Engineer: What surface does this nanobody cover?

Analyst: A patch of strands and loops on a bacterial aldehyde-activating protein, mixing hydrophobic and charged side chains. Every structure and binding outcome here comes from computation, not experiment.

Engineer: The target sequence is: MTKRTAACSCGQLHLACNGEPVRISICHCLECQKRTGSIFGAQARYPREQVTIEGDSSQWTRRGDSGESATFHFCPTCGATVYWEPNAMPGFVSVAVGAFADPAFPPPYVSVYEERVHPWALALGELPLERHF

The starting nanobody is: DVQLVESGGGLVQPGGSLRLSCAASGFTISNSIMGWFRQAPGKEREFIGAIFFRTDYKFYAISEKGRFTISRDNSKNTLYLQMNSLRPEDTAVYYCAKDRGVFYFTEDSIDYWGQGTLVTVSS

Predicted complex (target, then binder):
Amino acid sequence: MTKRTAACSCGQLHLACNGEPVRISICHCLECQKRTGSIFGAQARYPREQVTIEGDSSQWTRRGDSGESATFHFCPTCGATVYWEPNAMPGFVSVAVGAFADPAFPPPYVSVYEERVHPWALALGELPLERHF
Amino acid sequence: DVQLVESGGGLVQPGGSLRLSCAASGFTISNSIMGWFRQAPGKEREFIGAIFFRTDYKFYAISEKGRFTISRDNSKNTLYLQMNSLRPEDTAVYYCAKDRGVFYFTEDSIDYWGQGTLVTVSS
Repeated sequence: MTKRTAACSCGQLHLACNGEPVRISICHCLECQKRTGSIFGAQARYPREQVTIEGDSSQWTRRGDSGESATFHFCPTCGATVYWEPNAMPGFVSVAVGAFADPAFPPPYVSVYEERVHPWALALGELPLERHF
Repeated sequence: DVQLVESGGGLVQPGGSLRLSCAASGFTISNSIMGWFRQAPGKEREFIGAIFFRTDYKFYAISEKGRFTISRDNSKNTLYLQMNSLRPEDTAVYYCAKDRGVFYFTEDSIDYWGQGTLVTVSS
């Protein structure tokens, strides 16, 4: 049985995630960009019963355009958002992929809100970047 | 063009069983989240259950647990709803639906609805 740990930067807010997520996605909506301070959000969705949550979190509830809301949990010490709960689907938890800090984490297979994409983000490997290792 | 077409509705006696089908076209079902809703006369449309096609993970509204089973056939782009131990209160129009990928399964998050198929449970 697979087990993965997601955590905030300081480690005090952390999740034990058992088994595989039911969905791995990237979201290009502007709110996900604002929330992450990055060009998209990357999340893994787990059934709530597969997740054990430890540590303290601060909460922020955001309403979407349809009136649906999600409650975001972030570390009060270091500020990292680790997981959130869509209030319409209380049996599930979304976990920030970056919080696993694992480059071997499985890739996403769903991309949503691509009308908000930074076009170069879909072709990162093709950009003429100066590379450092 | 995305289309969802339900079939398999009809008249059934209490305690009976019925299998609904939802044939999908215009998209590949394999990474989709799809589900079933129903609407009884005079009531709001209500969620029955859904499936994450990639992982075969299924979840159901609490009231329907144990009687209804969702299954699929990726090669036929088809979603199924097996309904057992049917009761008169299960009488409704049954709809299949595709979530746009944001995973709310609400009237507002649904990309596409089928036309519905009527199920009548009476003696």

Numbering is sequential along each chain, with no antibody scheme. In the binder's CDR1, I33 rests against target R23. What does I33E do?

Analyst: The predicted effect is strongly negative, and no reliable pose emerges. Glutamate can pair with arginine, but in these surroundings it apparently cannot make up for the lost packing.

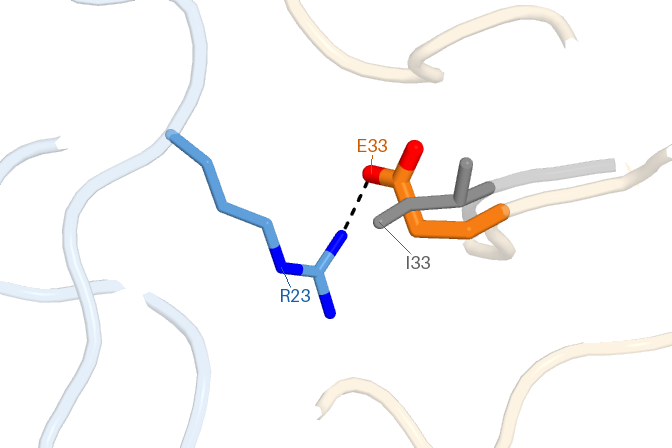
I33E beside target R23, with the old side chain gray, the new one orange and the target blue. Only one of the repeated predictions is pictured each time, with dashes for its possible hydrogen bonds; some don't hold up in repeat predictions, and the text doesn't count them.

Engineer: Y104 in CDR3 contacts target E68 and P86. What about Y104F?

Analyst: The modelled interaction is about the same, so the incumbent stays. Without its hydroxyl, the ring meets target P86, M89 and F92, while binder F103 loses target R45, M89 and F92. The gains and losses may cancel.

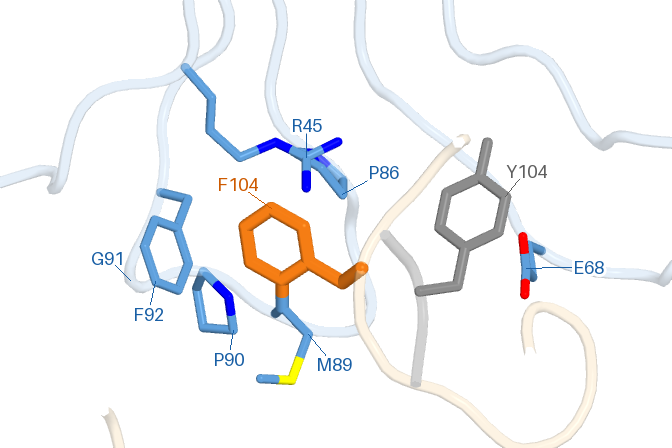
Y104F among target R45, E68, P86, M89 and F92.

Engineer: And T55W, where CDR2 lies against target V22?

Analyst: The modelled interaction gets much weaker, leaving the binder's placement uncertain. Tryptophan is probably too bulky here.

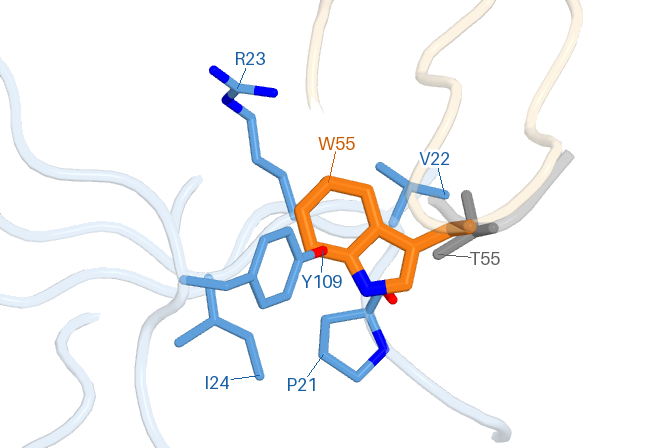
T55W laid onto the earlier design's pose, near target V22, R23 and Y109.

Engineer: Y57 in CDR2 touches target V22, P47 and F92 and hydrogen-bonds to E49. How does Y57I fare?

Analyst: It has a large negative predicted effect, with no dependable pose. Isoleucine has neither the ring nor the hydroxyl, and either loss could matter.

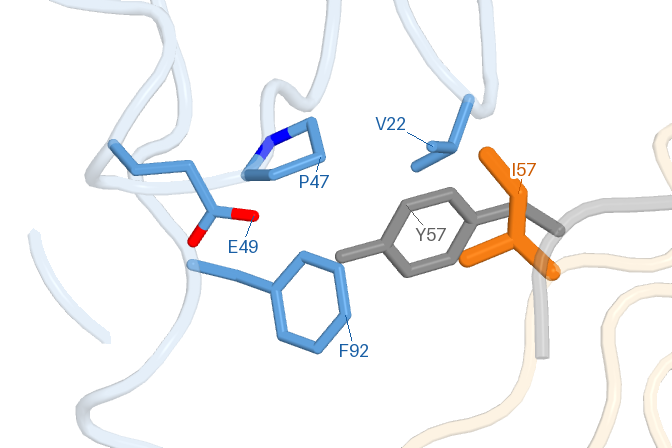
Y57I with target V22, P47, E49 and F92.

Engineer: In CDR3, G101 grazes target R23 and V112, and F105 grazes target M89. What happens with G101F plus F105Y?

Analyst: The modelled interaction gets far weaker, and the complex is poorly defined. A ring replacing glycine might crowd or stiffen the loop, but the substitutions cannot be judged separately.

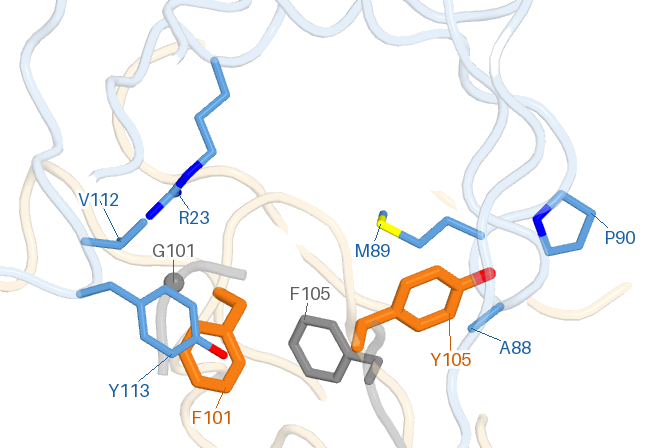
G101F and F105Y near target R23, M89 and V112.

Engineer: What about F105M alone, at that light contact with target M89?

Analyst: The predicted effect is neutral, and the substitution is not kept. Methionine finds no steady partner, though binder N31 and T55 gain hydrogen bonds to the target backbone at Y109 and V22, and Y104 reaches target A88. The F105 ring seems dispensable in this design.

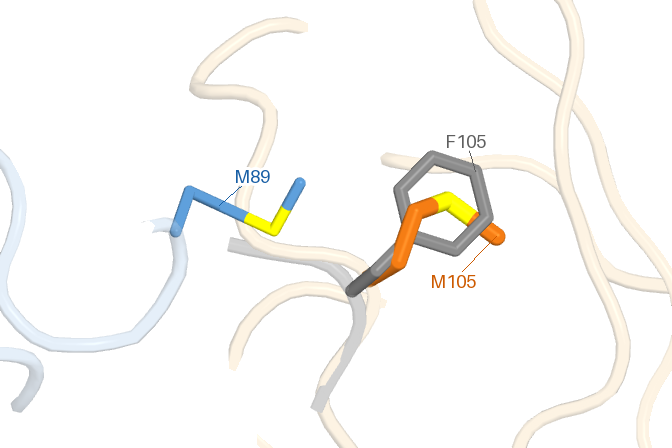
F105M beside target M89.

Engineer: Binder N31 and R54 both touch target Y109, and N31 has a backbone hydrogen bond to target R23. How do N31S and R54Y do together?

Analyst: Their predicted effect is sharply negative. No trustworthy pose remains, so contacts cannot show which is responsible.

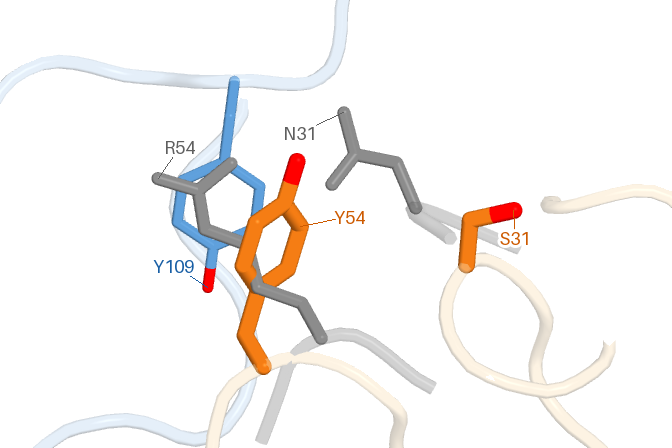
R54Y and N31S with target Y109.

Engineer: Binder R100 only brushes target V112 and Y113. Suppose R100M accompanies R54I, at the contact with target Y109?

Analyst: This design has a far weaker modelled interaction and no settled placement. Both this pair and the previous one remove R54, which suggests that it matters without isolating it.

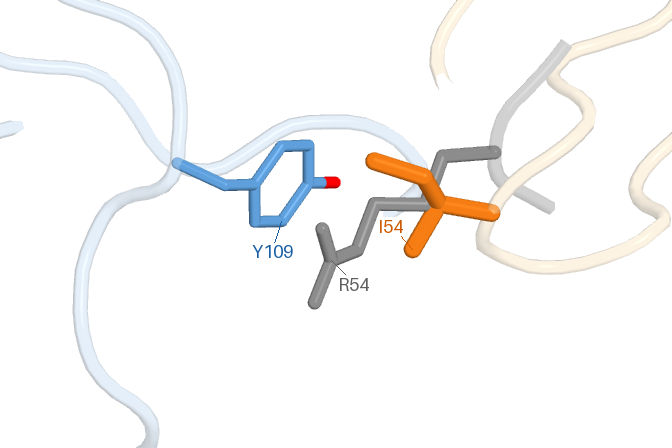
R54I beside target Y109.

Engineer: The start is still the incumbent. Its D108, in CDR3, sits against target S66. What does D108N do?

Analyst: The modelled interaction gets stronger, making this the incumbent. N108 only skims S66, and binder F103 loses target M89, so the contacts don't explain the gain. Removing the negative charge may help.

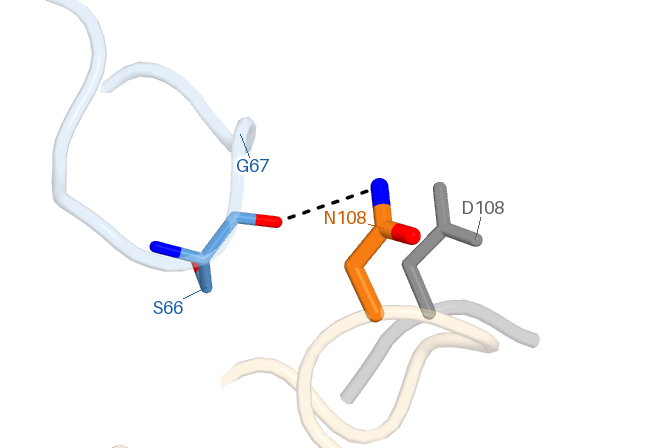
D108N near target S66 and G67.

Engineer: Now binder R100 grazes target V112, and F103 leans on target R45. What about R100S with F103A?

Analyst: The predicted effect is positive, and both carry forward. S100 has no steady contact, while A103 touches target R23 and makes a backbone hydrogen bond to R45. Binder G101 gains one to R23, and F52 reaches target M89. Smaller side chains may let the CDR3 backbone approach the arginines, though neither substitution earns the credit alone.

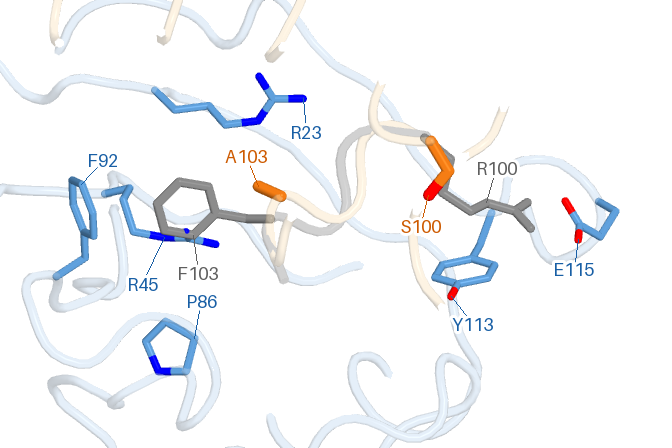
F103A and R100S near target R23, R45, F92 and Y113.

Engineer: Binder I33 still rests on target R23. What does I33E do in this incumbent?

Analyst: Here the modelled interaction gets stronger, and the substitution is kept. E33 forms a salt bridge with R23. Binder F53 gains target Y109 and V110, F52 trades target M89 for R45, and binder N31 loses its contacts. Since the same substitution was so costly in the starting design, the altered CDR3 probably makes the charge pair possible.

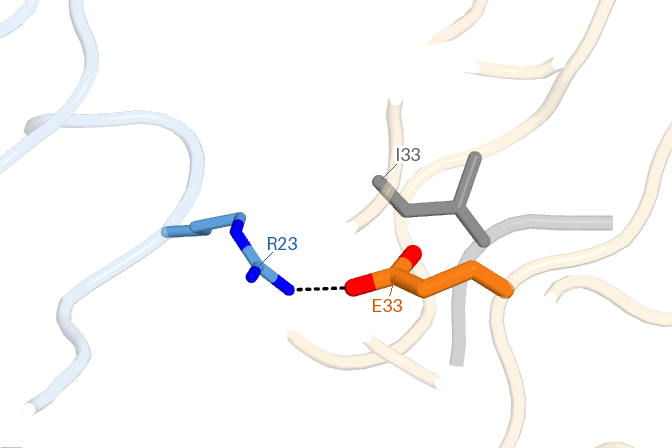
I33E beside target R23.

Engineer: E33 holds that bridge, and binder Y104 contacts target R45, S66, E68 and P86. How does E33T with Y104F compare?

Analyst: The predicted effect is negative, so the incumbent stands. T33 hardly reaches R23, and F104 loses R45. Binder F52 and F53 give up their recent gains, although N31 regains target Y109. The missing salt bridge is a plausible cause, but Y104F was neutral only in a different background and may contribute.

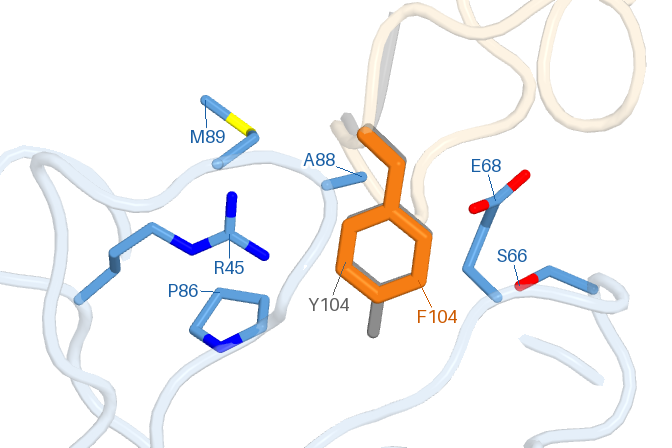
Y104F among target R45, S66, E68 and P86.

Engineer: What about R54D alone, where CDR2 meets target Y109?

Analyst: The modelled interaction gets much weaker. D54 still touches Y109, but binder F52, Y104 and F105 lose target R45, S66 and M89 respectively, while Y104 picks up A88. Arginine's long, cationic side chain likely suits the aromatic ring better than a short acid does.

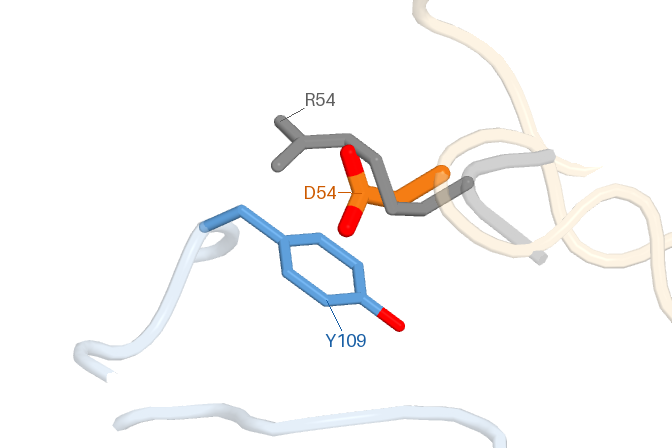
R54D beside target Y109.

Engineer: In CDR2, F52 contacts target V22, R23, R45 and F92, while F59 covers target M89 and F92. What follows from F52L with F59W?

Analyst: A weaker modelled interaction. W59 keeps both partners, but L52 retains only V22. Binder F53 also loses target V110, and Y104 loses target R45 and E68. Leucine may underfill the site, though the larger tryptophan could share the blame.

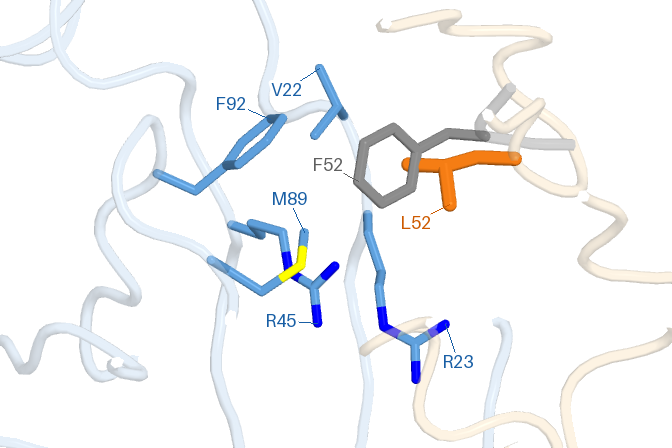
F52L among target V22, R23, R45, M89 and F92.

Engineer: V102 in CDR3 lies against target V112 and Y113, with backbone hydrogen bonds to R23 and R45. And V102M?

Analyst: The modelled interaction is essentially unchanged, and the incumbent remains. M102 keeps the packing and the bond to R45 but not the one to R23, and binder Y104 loses R45. The position seems to tolerate a longer hydrophobic side chain.

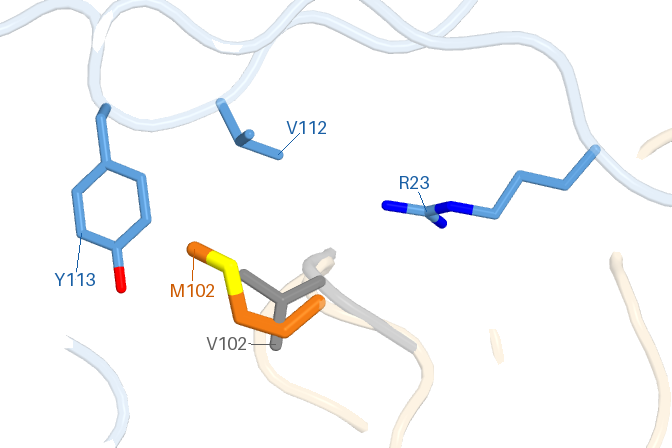
V102M near target R23, V112 and Y113.

Engineer: Which design is best overall?

Analyst: The one carrying I33E, R100S, F103A and D108N. Its modelled interaction is far stronger than the start's, and its interface is confidently predicted.

Its sequence is: DVQLVESGGGLVQPGGSLRLSCAASGFTISNSEMGWFRQAPGKEREFIGAIFFRTDYKFYAISEKGRFTISRDNSKNTLYLQMNSLRPEDTAVYYCAKDSGVAYFTENSIDYWGQGTLVTVSS

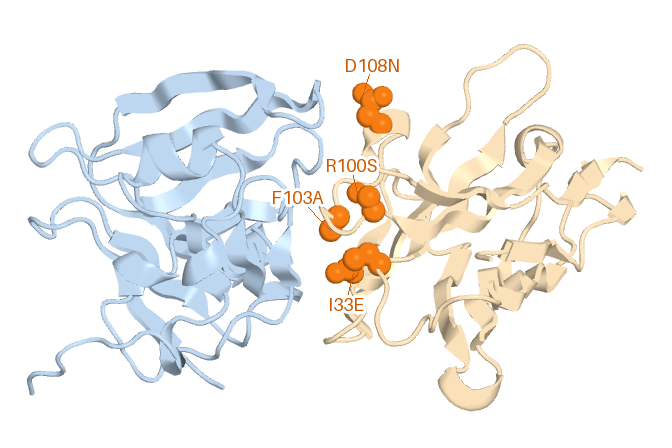
The whole final complex, target pale blue and binder pale orange, with side chains that differ from the start as orange spheres.

Engineer: So what does this target want from a binder?

Analyst: The predictions favor aromatic CDR2 residues at 52, 57 and 59 over the target's hydrophobic V22, P47, M89 and F92, with Y57 also bonding to target E49. They favor binder F53 and R54 against target Y109, and a compact threonine at 55.

In CDR3, they favor backbone at 101 to 103 bonding to target R23 and R45, with small residues at 100 and 103 taken together. A hydrophobic residue at 102 covers target V112 and Y113, binder Y104 and T106 meet target E68, and neutral asparagine is preferred to aspartate at 108. Glutamate at 33 pairs with R23, but is predicted to help only with the altered CDR3.

They argue against tryptophan at 55, isoleucine at 57 and aspartate at 54. Bulk at 101 and leucine at 52 also look unfavorable, though that evidence comes only from paired substitutions.